# An antibody Fv against an HTH bat-type domain

The starting design is an antibody Fv whose heavy chain (HC) sits over an acidic loop while its light chain (LC) lies against neighbouring helices. Its target is an HTH bat-type domain-containing protein from Nitrososphaerota.

Target: MVTEKDESTLLLTFLHNMGYVDEERAVEVGELSAALDLDTERVEEILRRLESDGYVARTRQRGGMVSFYLTGKGVIRVCSIYT

Starting design: VH: EVQLQQSGPELVKPGASVKMSCKASGYTFTDYNMHWVKQKPGQGLEWIGYINPSSGDTKYNEKFKGKATLTSDKSSSTAYMELSSLTSEDSAVYYCARRIIPGYWGQGTLVTVSA VL: DIVMTQSPATLSVTPGDRVSLSCRASQSINKMLHWYRQKSHESPRLLIKYANMLDSGIPSRFSGSGSGSDFTLSINSVEPEDVGVYYCQNRGSIPYTFGSGTKLEIK

Modelled complex:
């Protein structure tokens, strides 16, 4: 039984645990897709919702690739899941 | 409930090929990569590769390139692995696995290569 | 290829014991490591993902720790149902190699 909420929790927790927590420590969608074993389009869908809620933000790395990182609000969200 | 139902055991001769299946149910097949793992009798686990059922993209352990071919069929929610040019080293149980929230493994397909 | 070295090869324990299983990667994989248990005549079962996250339905007596190249799976009070072979798997780079396993037995 897998729901979007469970996948969102996994993605947020992954960003936190791997230290993707600011513009200088962000991860590309393709790398995130491979790491989580999720289709790239599914990951993008989850990221759009998390970004809309303020939990993740995007940044453009050198080379122009879009990457994502956990915001301060996202860190608080992850901590509340584990308490 | 998520299930991965694998095809039955195969007894095959050296030099032949075998194609086994892994039918998924209880989730959106195209959202998740499907991995394949080999386990020789009494031995550990060996990663073969994965397929993205949405795109058809594959990644292989270099050791298995030319030995294993991964495909899938979206309409039947079934992943396939074909093993070619079989030798006794290919005798093993082969698992399909989906591994994110929660992890699910098929029951395994036993392949026995015997002259 | 990243070589995953597990120790000990076999661990014999009494129910209630706290145990730790070691997994070492030949190069850094950050926290990209999974742990599995395979009971006799069964498929492997994912226990811990990304070094320290319990998979759904796994009892809280299981925990994982480590980052980089040294990782530990701990069971804080072993139960008879925990017997089996425990494997770690590199998820940091392809091929996603497994360790050789640690067999957990009850005395």

Numbering runs sequentially along each chain, and residues without an HC or LC label belong to the target. The loop's D37 is surrounded by HC N33, HC H35, HC R99 and LC R91, while HC D31 and HC N52 hydrogen-bond to D39. HC I100 and HC I101 reach L10, and LC M32 and LC Y50 rest against F14 and A35.

Every structure and binding effect described here is computed, not measured. Each round is compared with the reference, the best design up to that point.

## The edge of the loop at D39

Round 1 tries HC N52H, and predicted binding is far weaker. The asparagine hydrogen-bonds to D39, whereas the histidine variant has no reliable pose. Histidine can also donate a hydrogen bond, but its larger ring may not present one in the same place.

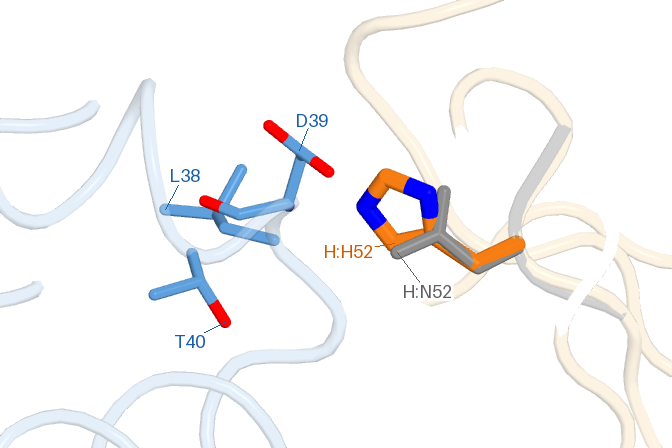
HC N52H overlaid on the reference pose near L38, D39 and T40, with the old side chain gray, the new one orange and target residues blue. In every panel, a dashed line is a polar contact in that particular model; the discussion ignores those that don't recur across predictions.

## The light chain around A35 and D37

LC M32Y, in round 2, is far inferior by the score. Methionine fits against F14, M18 and A35, and with tyrosine the complex cannot be placed confidently. A rigid ring probably cannot follow this hydrophobic surface as a flexible chain does.

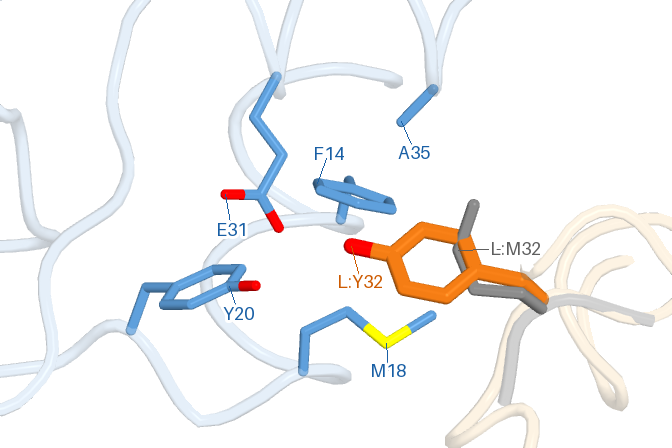
LC M32Y overlaid on the reference pose, with F14, M18, Y20, E31 and A35.

In round 3, LC Y50V makes predicted binding much weaker. Tyrosine covers F14, A35 and L36 and hydrogen-bonds to the A35 backbone. Valine has neither that reach nor a hydroxyl, which may be why no dependable pose emerges.

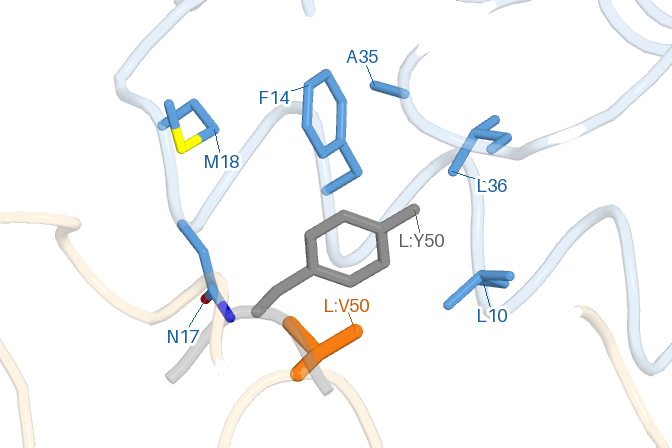
LC Y50V with L10, F14, N17, M18, A35 and L36.

Round 4 brings LC R91D, which is far inferior by the score. Arginine forms a salt bridge with D37, and the variant's placement is uncertain. Reversing the charge likely turns attraction into repulsion.

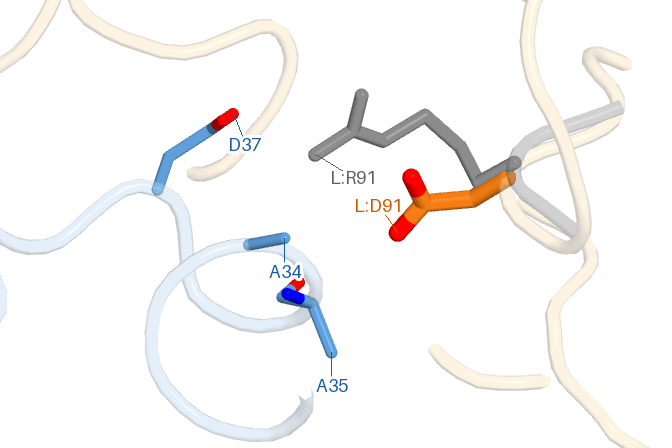
LC R91D overlaid on the reference pose beside A34, A35 and D37.

## The heavy chain from L10 to D39

With HC I100V in round 5, predicted binding is stronger. Isoleucine touches L10, L36 and D37, while valine touches only L36. Elsewhere, HC I101 gains L38 and LC R91 gains a hydrogen bond to the A35 backbone, so trimming one carbon may let the neighbours settle closer. This design becomes the reference.

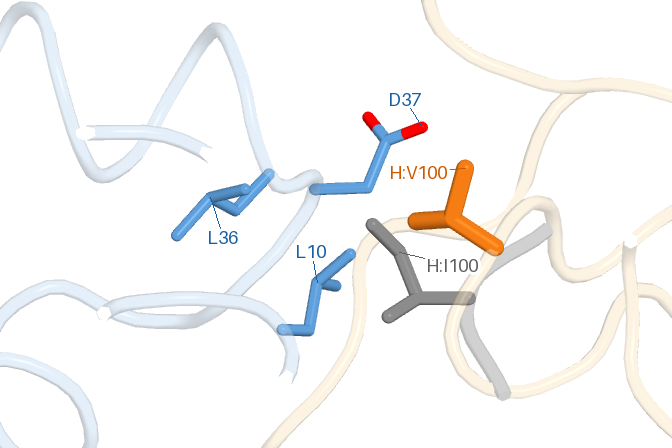
HC I100V with L10, L36 and D37.

Round 6 tests HC H35Y, and the result is much inferior by the score. Histidine lies against D37 and hydrogen-bonds to it, while tyrosine yields no trustworthy pose. The longer side chain may crowd the aspartate.

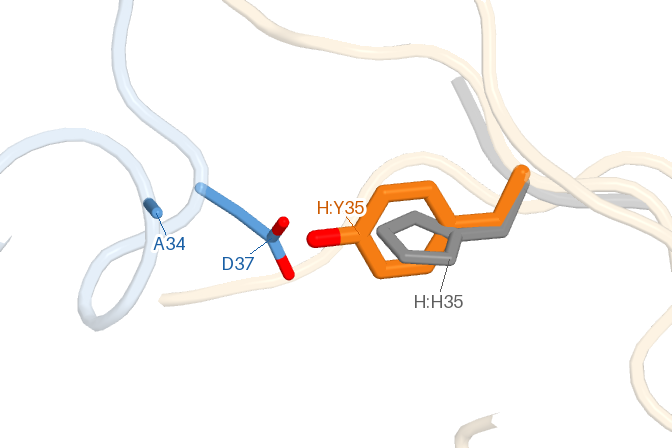
HC H35Y overlaid on the reference pose near A34 and D37.

HC N33S follows in round 7, with far weaker predicted binding. Asparagine rests against D37 and hydrogen-bonds to it through both side chain and backbone. The serine variant cannot be positioned reliably, perhaps because serine is too short to cover the loop.

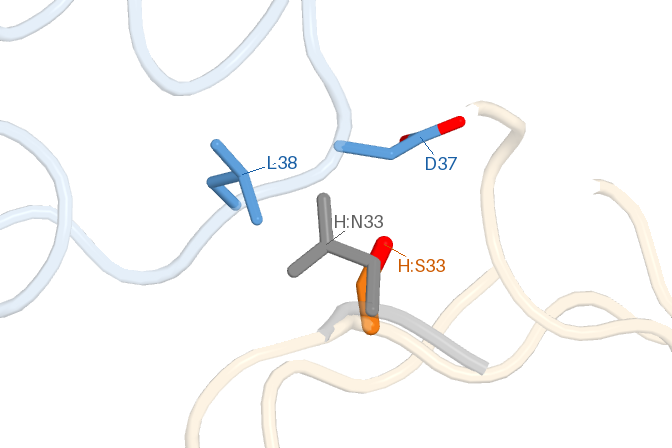
HC N33S overlaid on the reference pose beside D37 and L38.

Round 8, HC N33A, is also far inferior by the score and leaves the pose in doubt. Alanine cannot make asparagine's side-chain hydrogen bond and offers D37 little surface in exchange.

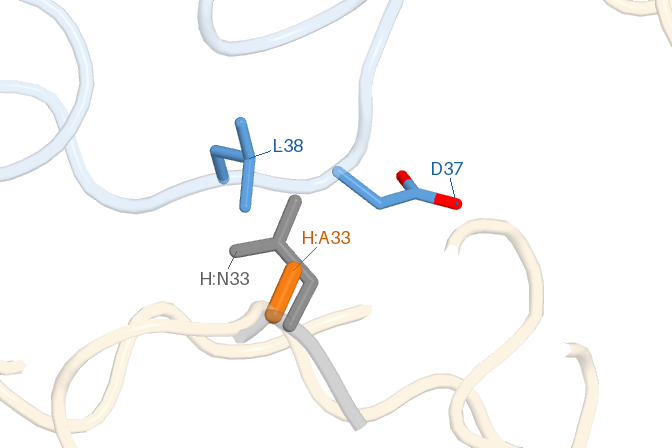
HC N33A with D37 and L38.

For HC N33Q in round 9, predicted binding is again much weaker, with no convincing pose. Glutamine keeps the amide but carries it one carbon farther out, possibly spoiling its fit to D37.

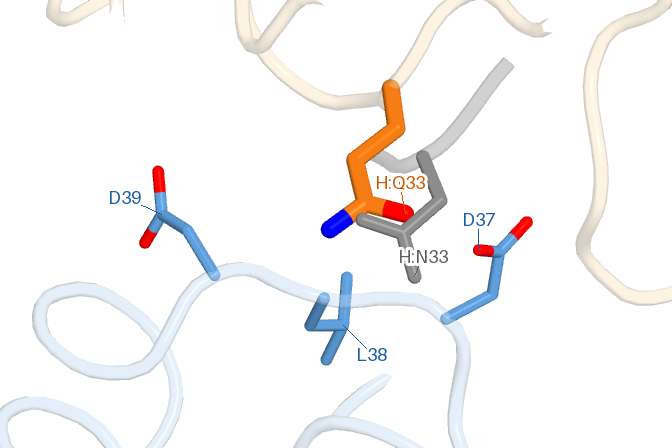
HC N33Q with D37, L38 and D39.

Round 10 makes HC S54L, which proves far inferior by the score. In the reference, serine touches D39 and hydrogen-bonds to it. Leucine would put a bulky nonpolar group beside that charge, a plausible reason the model finds no secure arrangement.

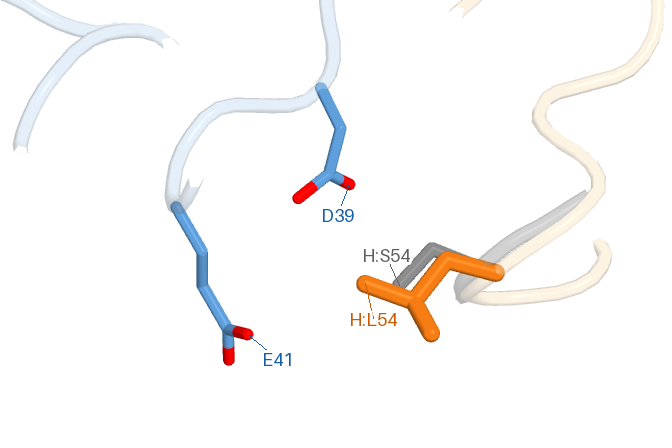
HC S54L with D39 and E41.

HC N33F, in round 11, gives stronger predicted binding. Phenylalanine gives up the side-chain hydrogen bond to D37 but keeps the backbone one, and it covers both D37 and L38. HC V100 now meets D37, and HC I101 and HC P102 reach V2. Broad packing apparently more than replaces the polar contact, in a way serine, alanine and glutamine do not. The reference now carries HC N33F/I100V.

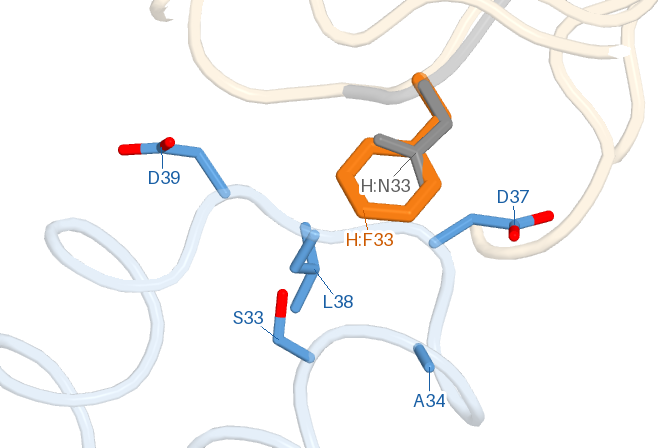
HC N33F with S33, A34, D37, L38 and D39.

## The light chain along the L10 to M18 helix

In round 12, LC M32I is inferior by the score. Isoleucine keeps F14 and M18 but loses A35. Taken with the tyrosine result, this suggests that methionine's long, unbranched shape matters as well as its hydrophobicity.

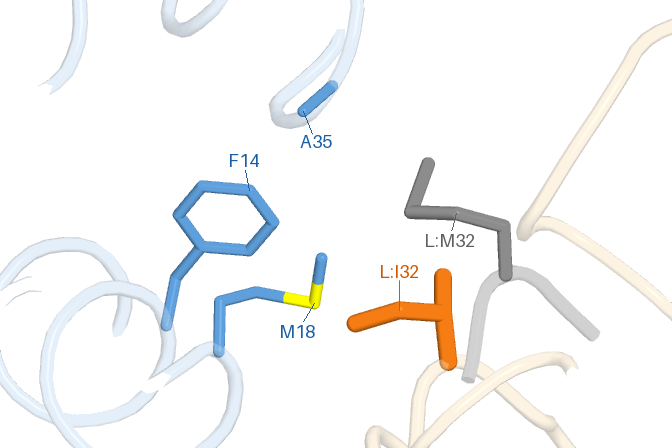
LC M32I with F14, M18 and A35.

Predicted binding is weaker with LC K49R in round 13. This framework lysine lies against L10, which arginine only grazes. HC V100 also loses L36, and HC I101 loses V2 and E7. The charge is unchanged, so the broader tip may be disturbing nearby packing.

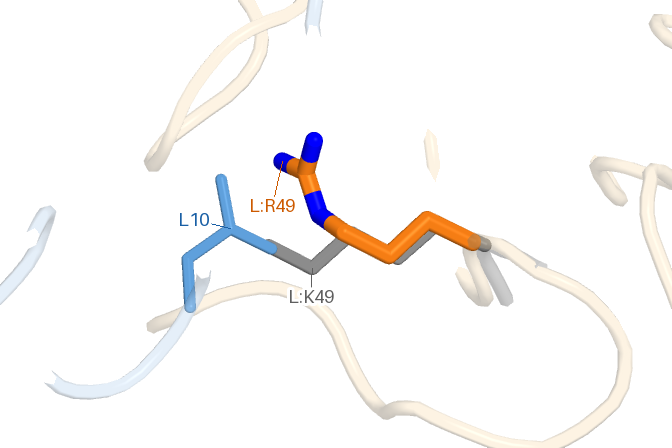
LC K49R beside L10.

## The heavy chain around E7 and the loop

Round 14 introduces HC D31Y, which is superior by the score. In the reference, aspartate forms a salt bridge with R42 but also sits near the like-charged E7. Tyrosine gives up both interactions while still lying against R42 and keeping the backbone hydrogen bond to D39.

Elsewhere, LC Y50 gains a backbone hydrogen bond to N17, while HC V100 loses L36 and HC P102 loses V2. Relief of the repulsion may outweigh these losses and the missing salt bridge. The substitution joins the reference.

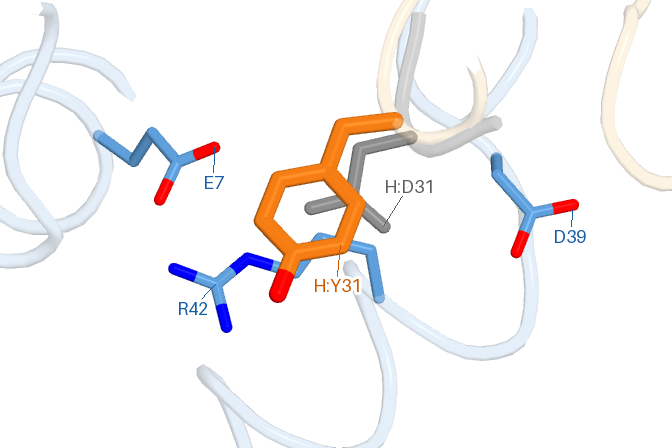
HC D31Y with E7, D39 and R42.

HC I101D, in round 15, leaves predicted binding about the same. Isoleucine touches V2, D6, E7, L10 and L38, and aspartate keeps only L10. The contacts do not explain why this costs so little. The reference retains isoleucine.

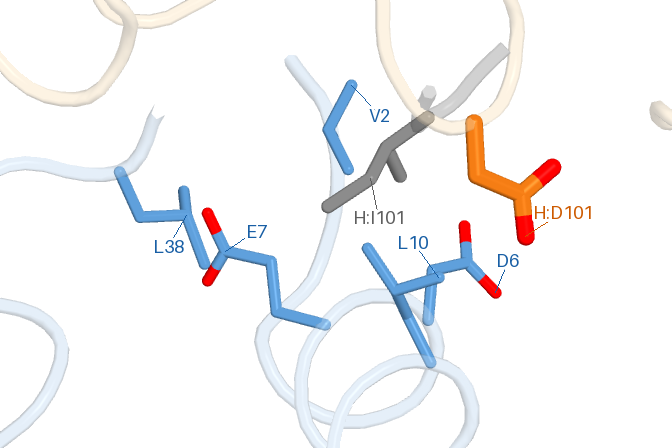
HC I101D with V2, D6, E7, L10 and L38.

Round 16 tries HC F33K, and it is inferior by the score. Lysine still touches D37 and keeps the backbone hydrogen bond, but loses the ring's contacts with S33 and L38. LC Y50 also loses its bond to N17. No salt bridge to D37 appears, so the added charge seems a poor trade for the ring's coverage.

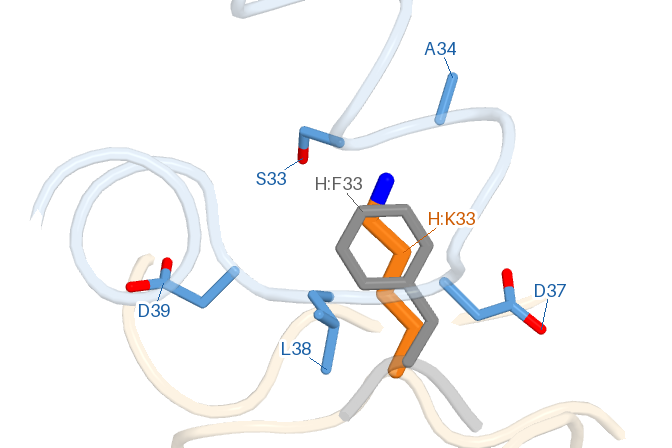
HC F33K with S33, A34, D37, L38 and D39.

## What this target wants from a binder

The best design overall is HC D31Y/N33F/I100V, with the light chain unchanged. Its modelled interface is confident, and its predicted binding is far stronger than that of the starting design.

Final design: VH: EVQLQQSGPELVKPGASVKMSCKASGYTFTYYFMHWVKQKPGQGLEWIGYINPSSGDTKYNEKFKGKATLTSDKSSSTAYMELSSLTSEDSAVYYCARRVIPGYWGQGTLVTVSA VL: DIVMTQSPATLSVTPGDRVSLSCRASQSINKMLHWYRQKSHESPRLLIKYANMLDSGIPSRFSGSGSGSDFTLSINSVEPEDVGVYYCQNRGSIPYTFGSGTKLEIK

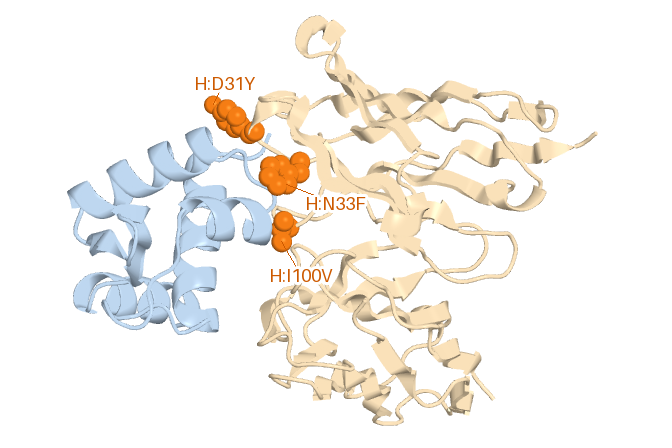
The final complex, with the target pale blue, the binder pale orange and the side chains that differ from the start shown as orange spheres.

The predictions favor positive charges and compact hydrogen-bond donors around the acidic loop. LC R91 and HC R99 form salt bridges with D37, though HC R99 was never varied. HC H35 hydrogen-bonds to D37, and HC N52 and HC S54 do the same for D39. Beside them, phenylalanine at HC 33 covers the loop, and neutral tyrosine at HC 31 suits the space near E7 and R42.

On the helices, the predictions favor flexible methionine at LC 32, tyrosine at LC 50 and lysine at LC 49. Valine is preferred to isoleucine at HC 100, even though it ends with no direct target contact, while HC 101 tolerates aspartate despite isoleucine's wider packing.

The changes to avoid are an acid at LC 91, bulkier replacements for the donors at HC 35, 52 and 54, small or flexible substitutes for the ring at HC 33, and side chains that reshape the light chain's fit against L10, F14 and A35.